Side-chain requirements of a nanobody directed at archaeal TusB

The site considered here, on the archaeal sulfurtransferase TusB, posed a mixed chemical problem. Aromatic and aliphatic side chains lay among charges of both signs and exposed backbone, so a binder had to cover nonpolar surface without stranding polar groups away from water. The binder was a 118-residue nanobody. All structures and outcomes reflect a computational view of the interface, not laboratory measurement.

Target sequence: MPKSAFIILKSPQELDPTHTMKRFADSKDASAILLEDGVYQALVDGPSRKLKESAHEVLVSKEDLEARGFGPSDLKAGSAVEYADIVDCIMERTERTITV

Starting nanobody: QVQLVESGGGLVRPGGSLRLSCAASGSTFSDLDFGWYRQAPGKQRELVARIIIGDLIFYADSVKGRFTISRDNAKNAVYLQMNSLKPEDTAVYYCNAIDELKGYEKYWGQGTQVTVSS

This is the structural model for those sequences.
Amino acid sequence: MPKSAFIILKSPQELDPTHTMKRFADSKDASAILLEDGVYQALVDGPSRKLKESAHEVLVSKEDLEARGFGPSDLKAGSAVEYADIVDCIMERTERTITV
Amino acid sequence: QVQLVESGGGLVRPGGSLRLSCAASGSTFSDLDFGWYRQAPGKQRELVARIIIGDLIFYADSVKGRFTISRDNAKNAVYLQMNSLKPEDTAVYYCNAIDELKGYEKYWGQGTQVTVSS
Repeated sequence: MPKSAFIILKSPQELDPTHTMKRFADSKDASAILLEDGVYQALVDGPSRKLKESAHEVLVSKEDLEARGFGPSDLKAGSAVEYADIVDCIMERTERTITV
Repeated sequence: QVQLVESGGGLVRPGGSLRLSCAASGSTFSDLDFGWYRQAPGKQRELVARIIIGDLIFYADSVKGRFTISRDNAKNAVYLQMNSLKPEDTAVYYCNAIDELKGYEKYWGQGTQVTVSS
């Protein structure tokens, strides 16, 4: 299975992204990238648990997280990262990118 | 312009309870996300709880199970019910609002002191 980056833009109220992620990659080959309202996926117990089970790494936009009143220590899954780290994931560590 | 006024702080013994209130005015209440933050002397302000549009609720691990955030749209108020209070909960508690429709503009109240002491 190709190493895949999944860009997640929607909140857990709008979408469970793990259905699409499991369809296209095993967890060891999946990177989750949370942007915009997608950062909420990593702040809620249920959704964050599903993400951890579906991806070997979860990258959360620090800028989008802080805009919404949260900080890195509030995450229940993944790490708060800068834009450059997201670019590295897409351009260097994965072979395809899927917007969920 | 959103205005936030906190109330309900005070002195309480360990194990006690307090209910903080935050009255909001100056914008449509139902369009805002709300949170409670606290700052102890010499520490950075930290998130305690947030409630966002659509009723997602977030708690800091240190307060989970003891504190409850809620909102009452009819009264334009946000509450923090604090149970089983500990000395480490001593801080100034700030109400916060974020207007997601206006570029995540942030509003802060002036804070209310909570002191948990024997």

Numbering is sequential along each chain and follows no antibody scheme. Every change was made in the binder, and each mutant was compared with its parent, the best design at that point.

1. D55->S, L56->E and F58->Y altered CDR2. D55 had grazed target Q13, L56 had covered target P12, Q13, Y40 and V44, and F58 had met target Y40, L43, V44 and F70. With these changes, the binder was predicted to fall far short of the parent. No reliable pose emerged, possibly because burying a carboxylate or hydroxyl on this largely nonpolar patch was costly.

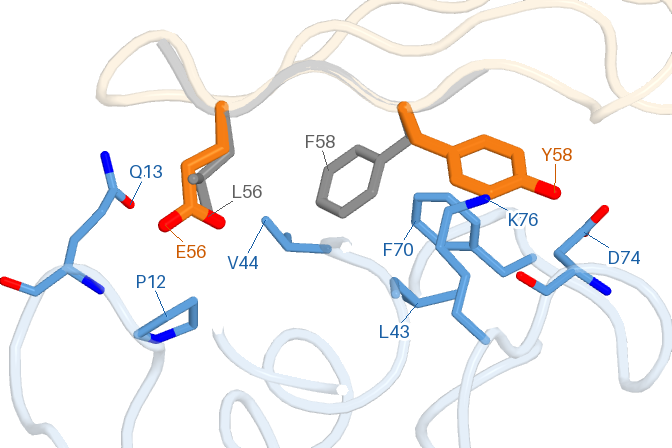
F58->Y and L56->E on the parent's pose near target P12, V44 and F70, with old side chains gray, new ones orange and target residues blue. These views use one predicted model apiece and draw its polar contacts as dashes; some don't hold up in repeat predictions, and the text doesn't count them.

2. F58->Y was combined with Y104->I and K106->S. In CDR3, Y104 had rested on target A67 and R68, hydrogen-bonding to the latter, while K106 had touched target A67 and bonded to the E66 backbone. The changes left the predicted hold much looser. The complex could not be placed with confidence, and lost CDR3 hydrogen bonds were one plausible cause.

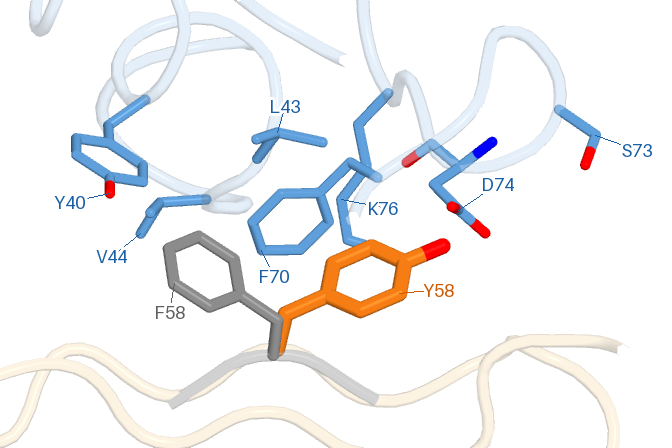
F58->Y on the parent's pose, near target Y40, L43 and F70.

3. I52->T and I53->E replaced isoleucines that had, respectively, lain against target Y40 and brushed target Q13. The pair was favorable for predicted binding and was carried forward. T52 still met target Y40, whereas E53 had no lasting contact. More polar side chains may have suited partly exposed positions, although the contacts did not explain the gain.

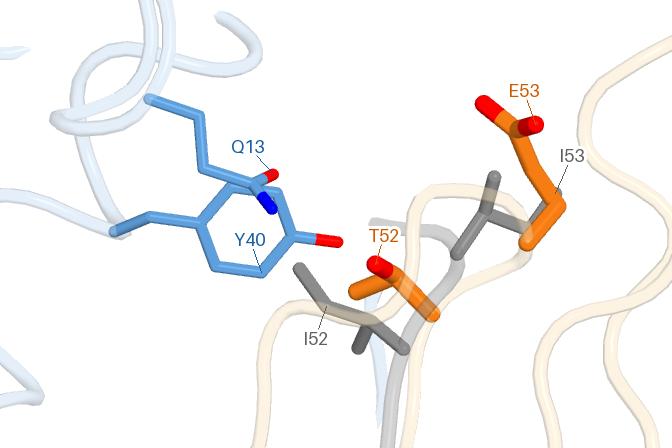
I52->T and I53->E beside target Q13 and Y40.

4. L56->H and I98->Y substituted rings for a leucine touching target P12, Q13 and Y40 and an isoleucine touching target R68. In this mutant, modelled recognition was far poorer. No dependable geometry was obtained, but either ring may have fitted badly where a branched aliphatic group had sat.

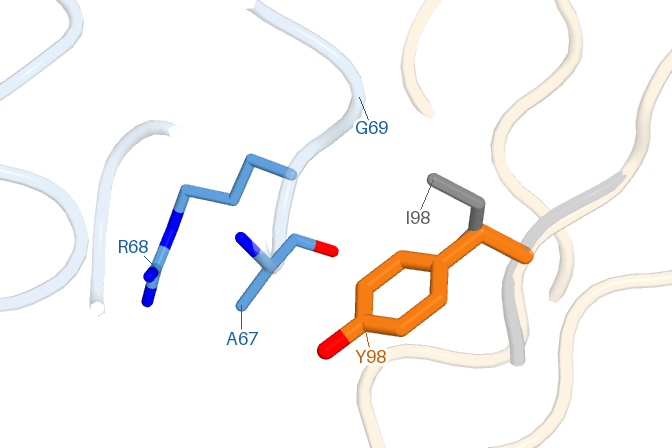
I98->Y on the parent's pose, near target A67, R68 and G69.

5. R50->G and I57->P were introduced together. R50 had bonded to the backbone of target R68 and lain across G69 and F70, while I57 had no persistent contact. The mutant appeared, by computation, to underperform the parent severely, and its placement was uncertain. Glycine removed the arginine side chain, and proline may also have distorted CDR2.

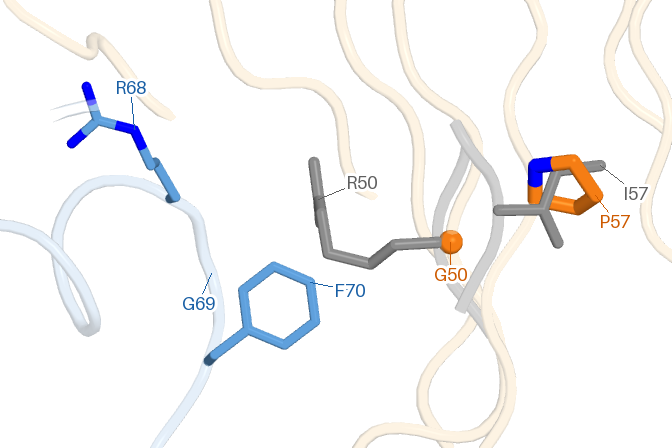
R50->G and I57->P on the parent's pose, near target R68, G69 and F70.

6. F58->I and E100->R replaced a ring then touching target L43 and F70 and a carboxylate close to target D37. They left the predicted hold tighter, and this mutant became the parent. I58 reached target Y40, L43 and F70, and R100 formed a salt bridge with target D37. Turning repulsion into attraction probably helped, although neither change was tested alone. The gain came despite like-charge approaches of R100 to target R68 and binder D61 to target D45, and despite L56 losing target P12.

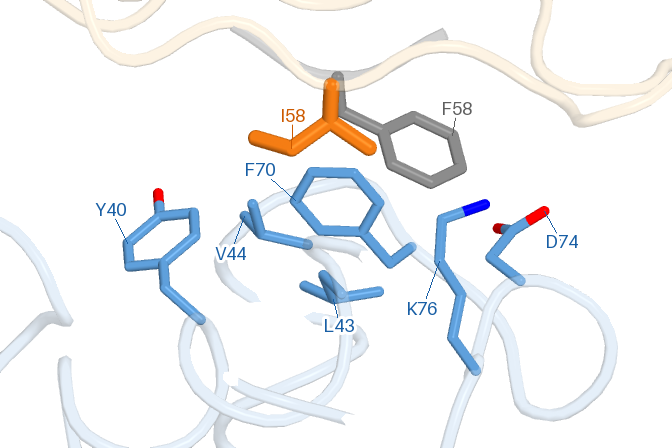
F58->I among target Y40, L43 and F70.

7. D55->T, R100->W and Y104->R altered, respectively, a light contact with target Q13, the bridge to target D37 and the ring on target A67 and R68. The combination was strongly unfavorable for predicted binding and gave no trustworthy pose. Tryptophan could not preserve the ion pair, and R104 may have been repelled by target R68.

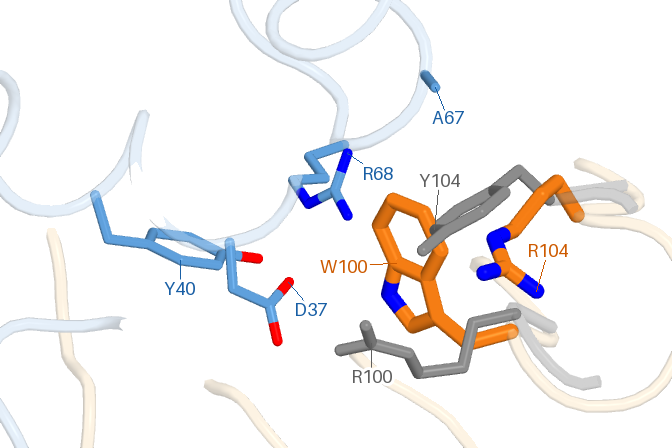
R100->W and Y104->R on the parent's pose, near target D37, A67 and R68.

8. L56->W enlarged a residue lying on target Q13 and Y40, and Y104->L removed the phenol from target A67 and R68. Computed recognition was much poorer, with no well-defined arrangement. Crowding at position 56 or loss of the tyrosine hydrogen bond could have been responsible.

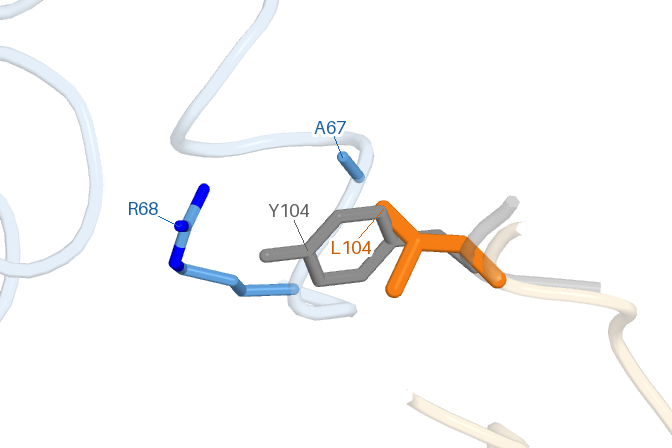
Y104->L on the parent's pose, beside target A67 and R68.

9. T52->R and Y104->S replaced the threonine against target Y40 and the tyrosine against target A67 and R68. With both in place, the binder was expected to trail the parent by a wide margin. Its contacts could not be assigned, but arginine was perhaps too long for its space and serine too short to replace a ring.

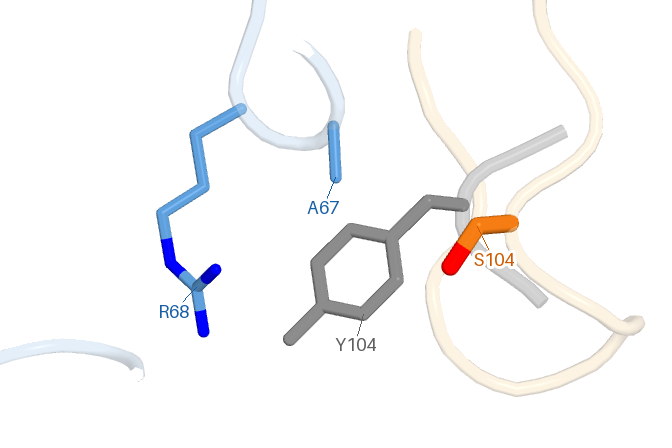
Y104->S on the parent's pose, beside target A67 and R68.

10. R50->Y and K106->H exchanged the residues bonded to the target backbone at R68 and E66, respectively. They left the modelled hold far looser. Y50 nevertheless kept the backbone bond, touched target Y40 and F70, and hydrogen-bonded to Y40. H106 bonded to the target A67 backbone, and L56 regained target P12. These contacts did not explain the loss, though removing two flexible cationic side chains may have mattered.

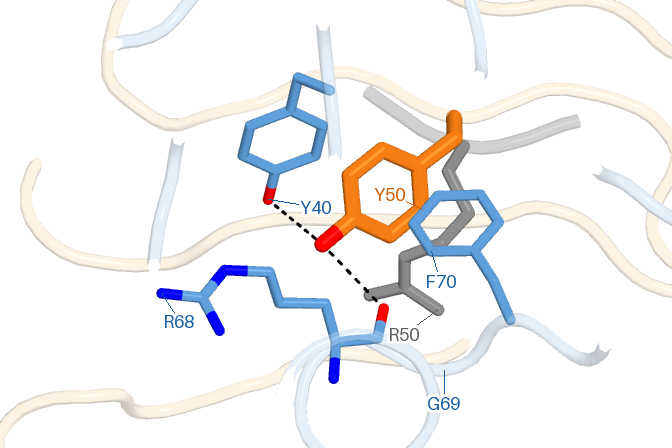
R50->Y with target Y40, R68, G69 and F70.

11. L56->F, Y59->E and R100->I came together. L56 had met target Q13 and Y40, Y59 had skimmed target K76, and R100 had paired with target D37. The set was highly unfavorable for computed binding, and the pose was unresolved. A forfeited salt bridge and an oversized ring at position 56 were both plausible causes.

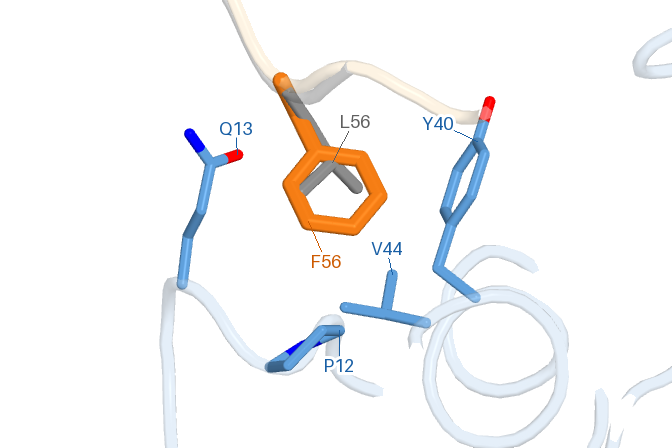
L56->F on the parent's pose, near target P12, Q13, Y40 and V44.

12. D33->S, D55->E and Y59->K altered residues in marginal contact with target Y40, Q13 and K76, respectively. Predicted recognition was better, and all three passed into the new parent. S33 had no stable contact, E55 still only grazed target Q13, and K59 bonded through its backbone to target K76. L56 also recovered target P12 and V44, which suggested a subtle reseating of CDR2 more than a direct role for the new side chains.

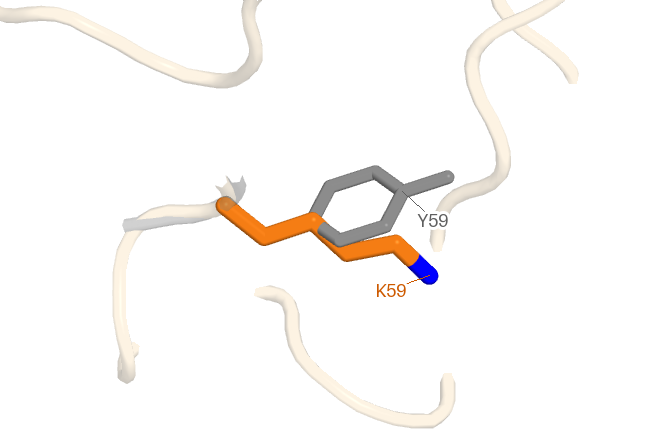
Y59->K, with no target residue near enough to be drawn.

13. I58->Y and K106->E replaced the isoleucine on target Y40, L43 and F70 and the lysine bonded to the target E66 backbone. The mutant was predicted to bind far less well than the parent and had no credible pose. Glutamate could not replace lysine as a hydrogen-bond donor, and tyrosine may again have suited the nonpolar patch poorly.

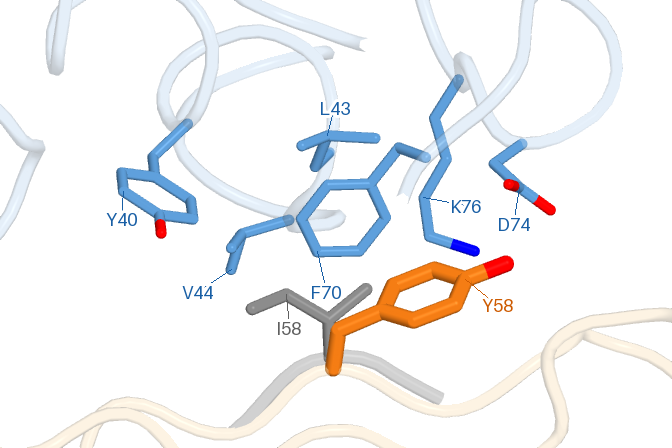
I58->Y on the parent's pose, near target Y40, L43 and F70.

14. T52->V and K59->R altered the residue against target Y40 and the one whose backbone bonded to target K76. They left the predicted hold looser. V52 touched target F70 as well as Y40, but R59 only brushed target K76. The added nonpolar contact apparently did not offset losing that bond, the threonine hydroxyl, or both.

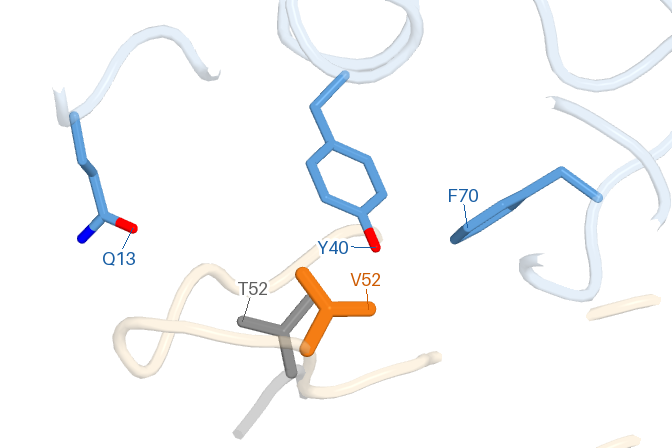
T52->V with target Q13, Y40 and F70.

15. I58->Y and K106->E, at the contacts with the target's nonpolar patch and E66 backbone, were joined by I98->L, where isoleucine had leaned on target R68. The trio was markedly unfavorable for predicted binding, and no pose could be trusted. Leucine thus failed to rescue the pair in mutant 13, whose liabilities presumably persisted.

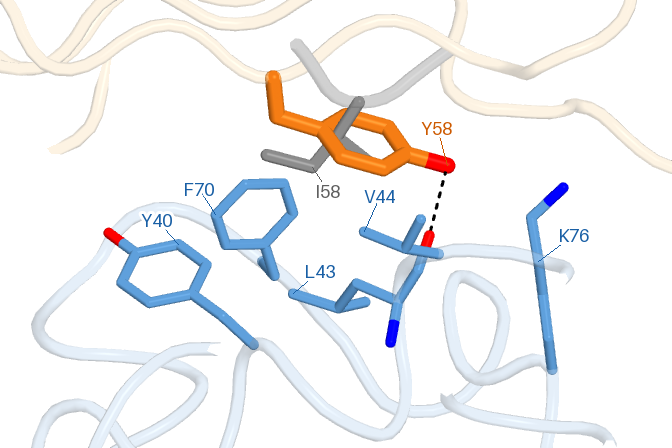
I58->Y near target Y40, L43, V44 and F70.

16. T52->L and I98->Y enlarged the residues against target Y40 and R68, respectively. Modelled recognition was far poorer. L52 stayed on target Y40, while Y98 lay against target R68 and hydrogen-bonded to its backbone and to target Y40. K106 gained a bond to the target A67 backbone, but R50 lost its bond to target R68. The tyrosine may therefore have displaced a more valuable interaction.

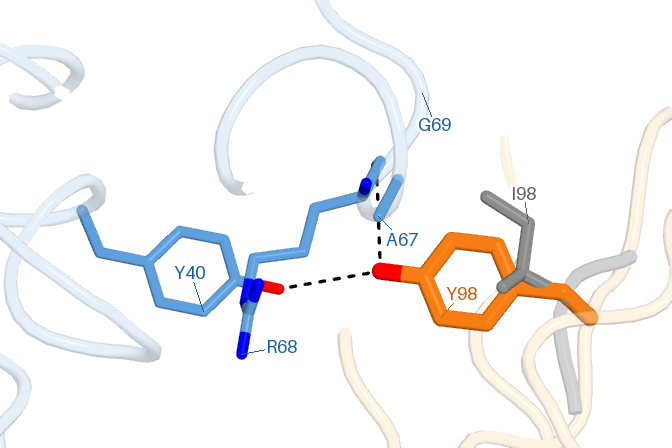
I98->Y with target Y40, A67, R68 and G69.

The best design overall was mutant 12, which carried D33->S, I52->T, I53->E, D55->E, F58->I, Y59->K and E100->R. Its interface was modelled with confidence, and its predicted binding far exceeded that of the starting nanobody.

Final sequence: QVQLVESGGGLVRPGGSLRLSCAASGSTFSDLSFGWYRQAPGKQRELVARITEGELIIKADSVKGRFTISRDNAKNAVYLQMNSLKPEDTAVYYCNAIDRLKGYEKYWGQGTQVTVSS

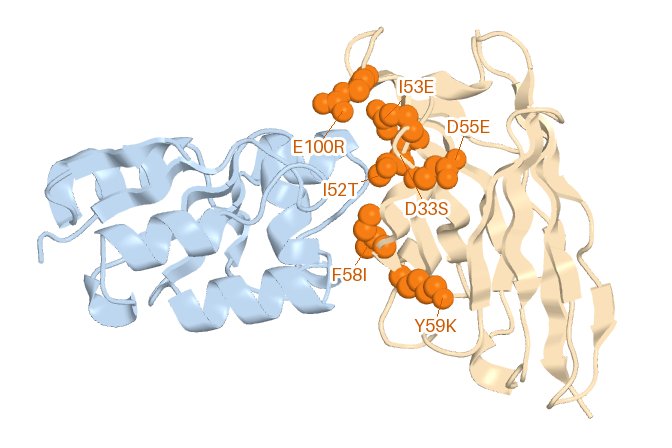
The final complex, with the target pale blue, the binder pale orange and side chains differing from the start shown as orange spheres.

Because every mutant combined changes, preferences at single positions remained inferences. On the target patch around Y40, L43, V44 and F70, the predictions favored medium aliphatic side chains, L56 and I58, with a small polar T52 alongside. Along target E66 to F70, they favored keeping R50 and K106 as donors to the backbone, with I98 and the phenol of Y104 against target R68. They also favored a cation at binder position 100, facing target D37, and a backbone bond from K59 to target K76. Binder Y37, L47 and G54 made further contacts, and D61 and K64 formed salt bridges with target K76 and D45, but none of these was varied.

The predictions disfavored combinations that put a charge or ring at position 56, tyrosine at 58 or 98, or a larger residue at 52, and those that replaced R50, R100, Y104 or K106. Matching charge and preserving the existing fit were favored over simply adding contacts.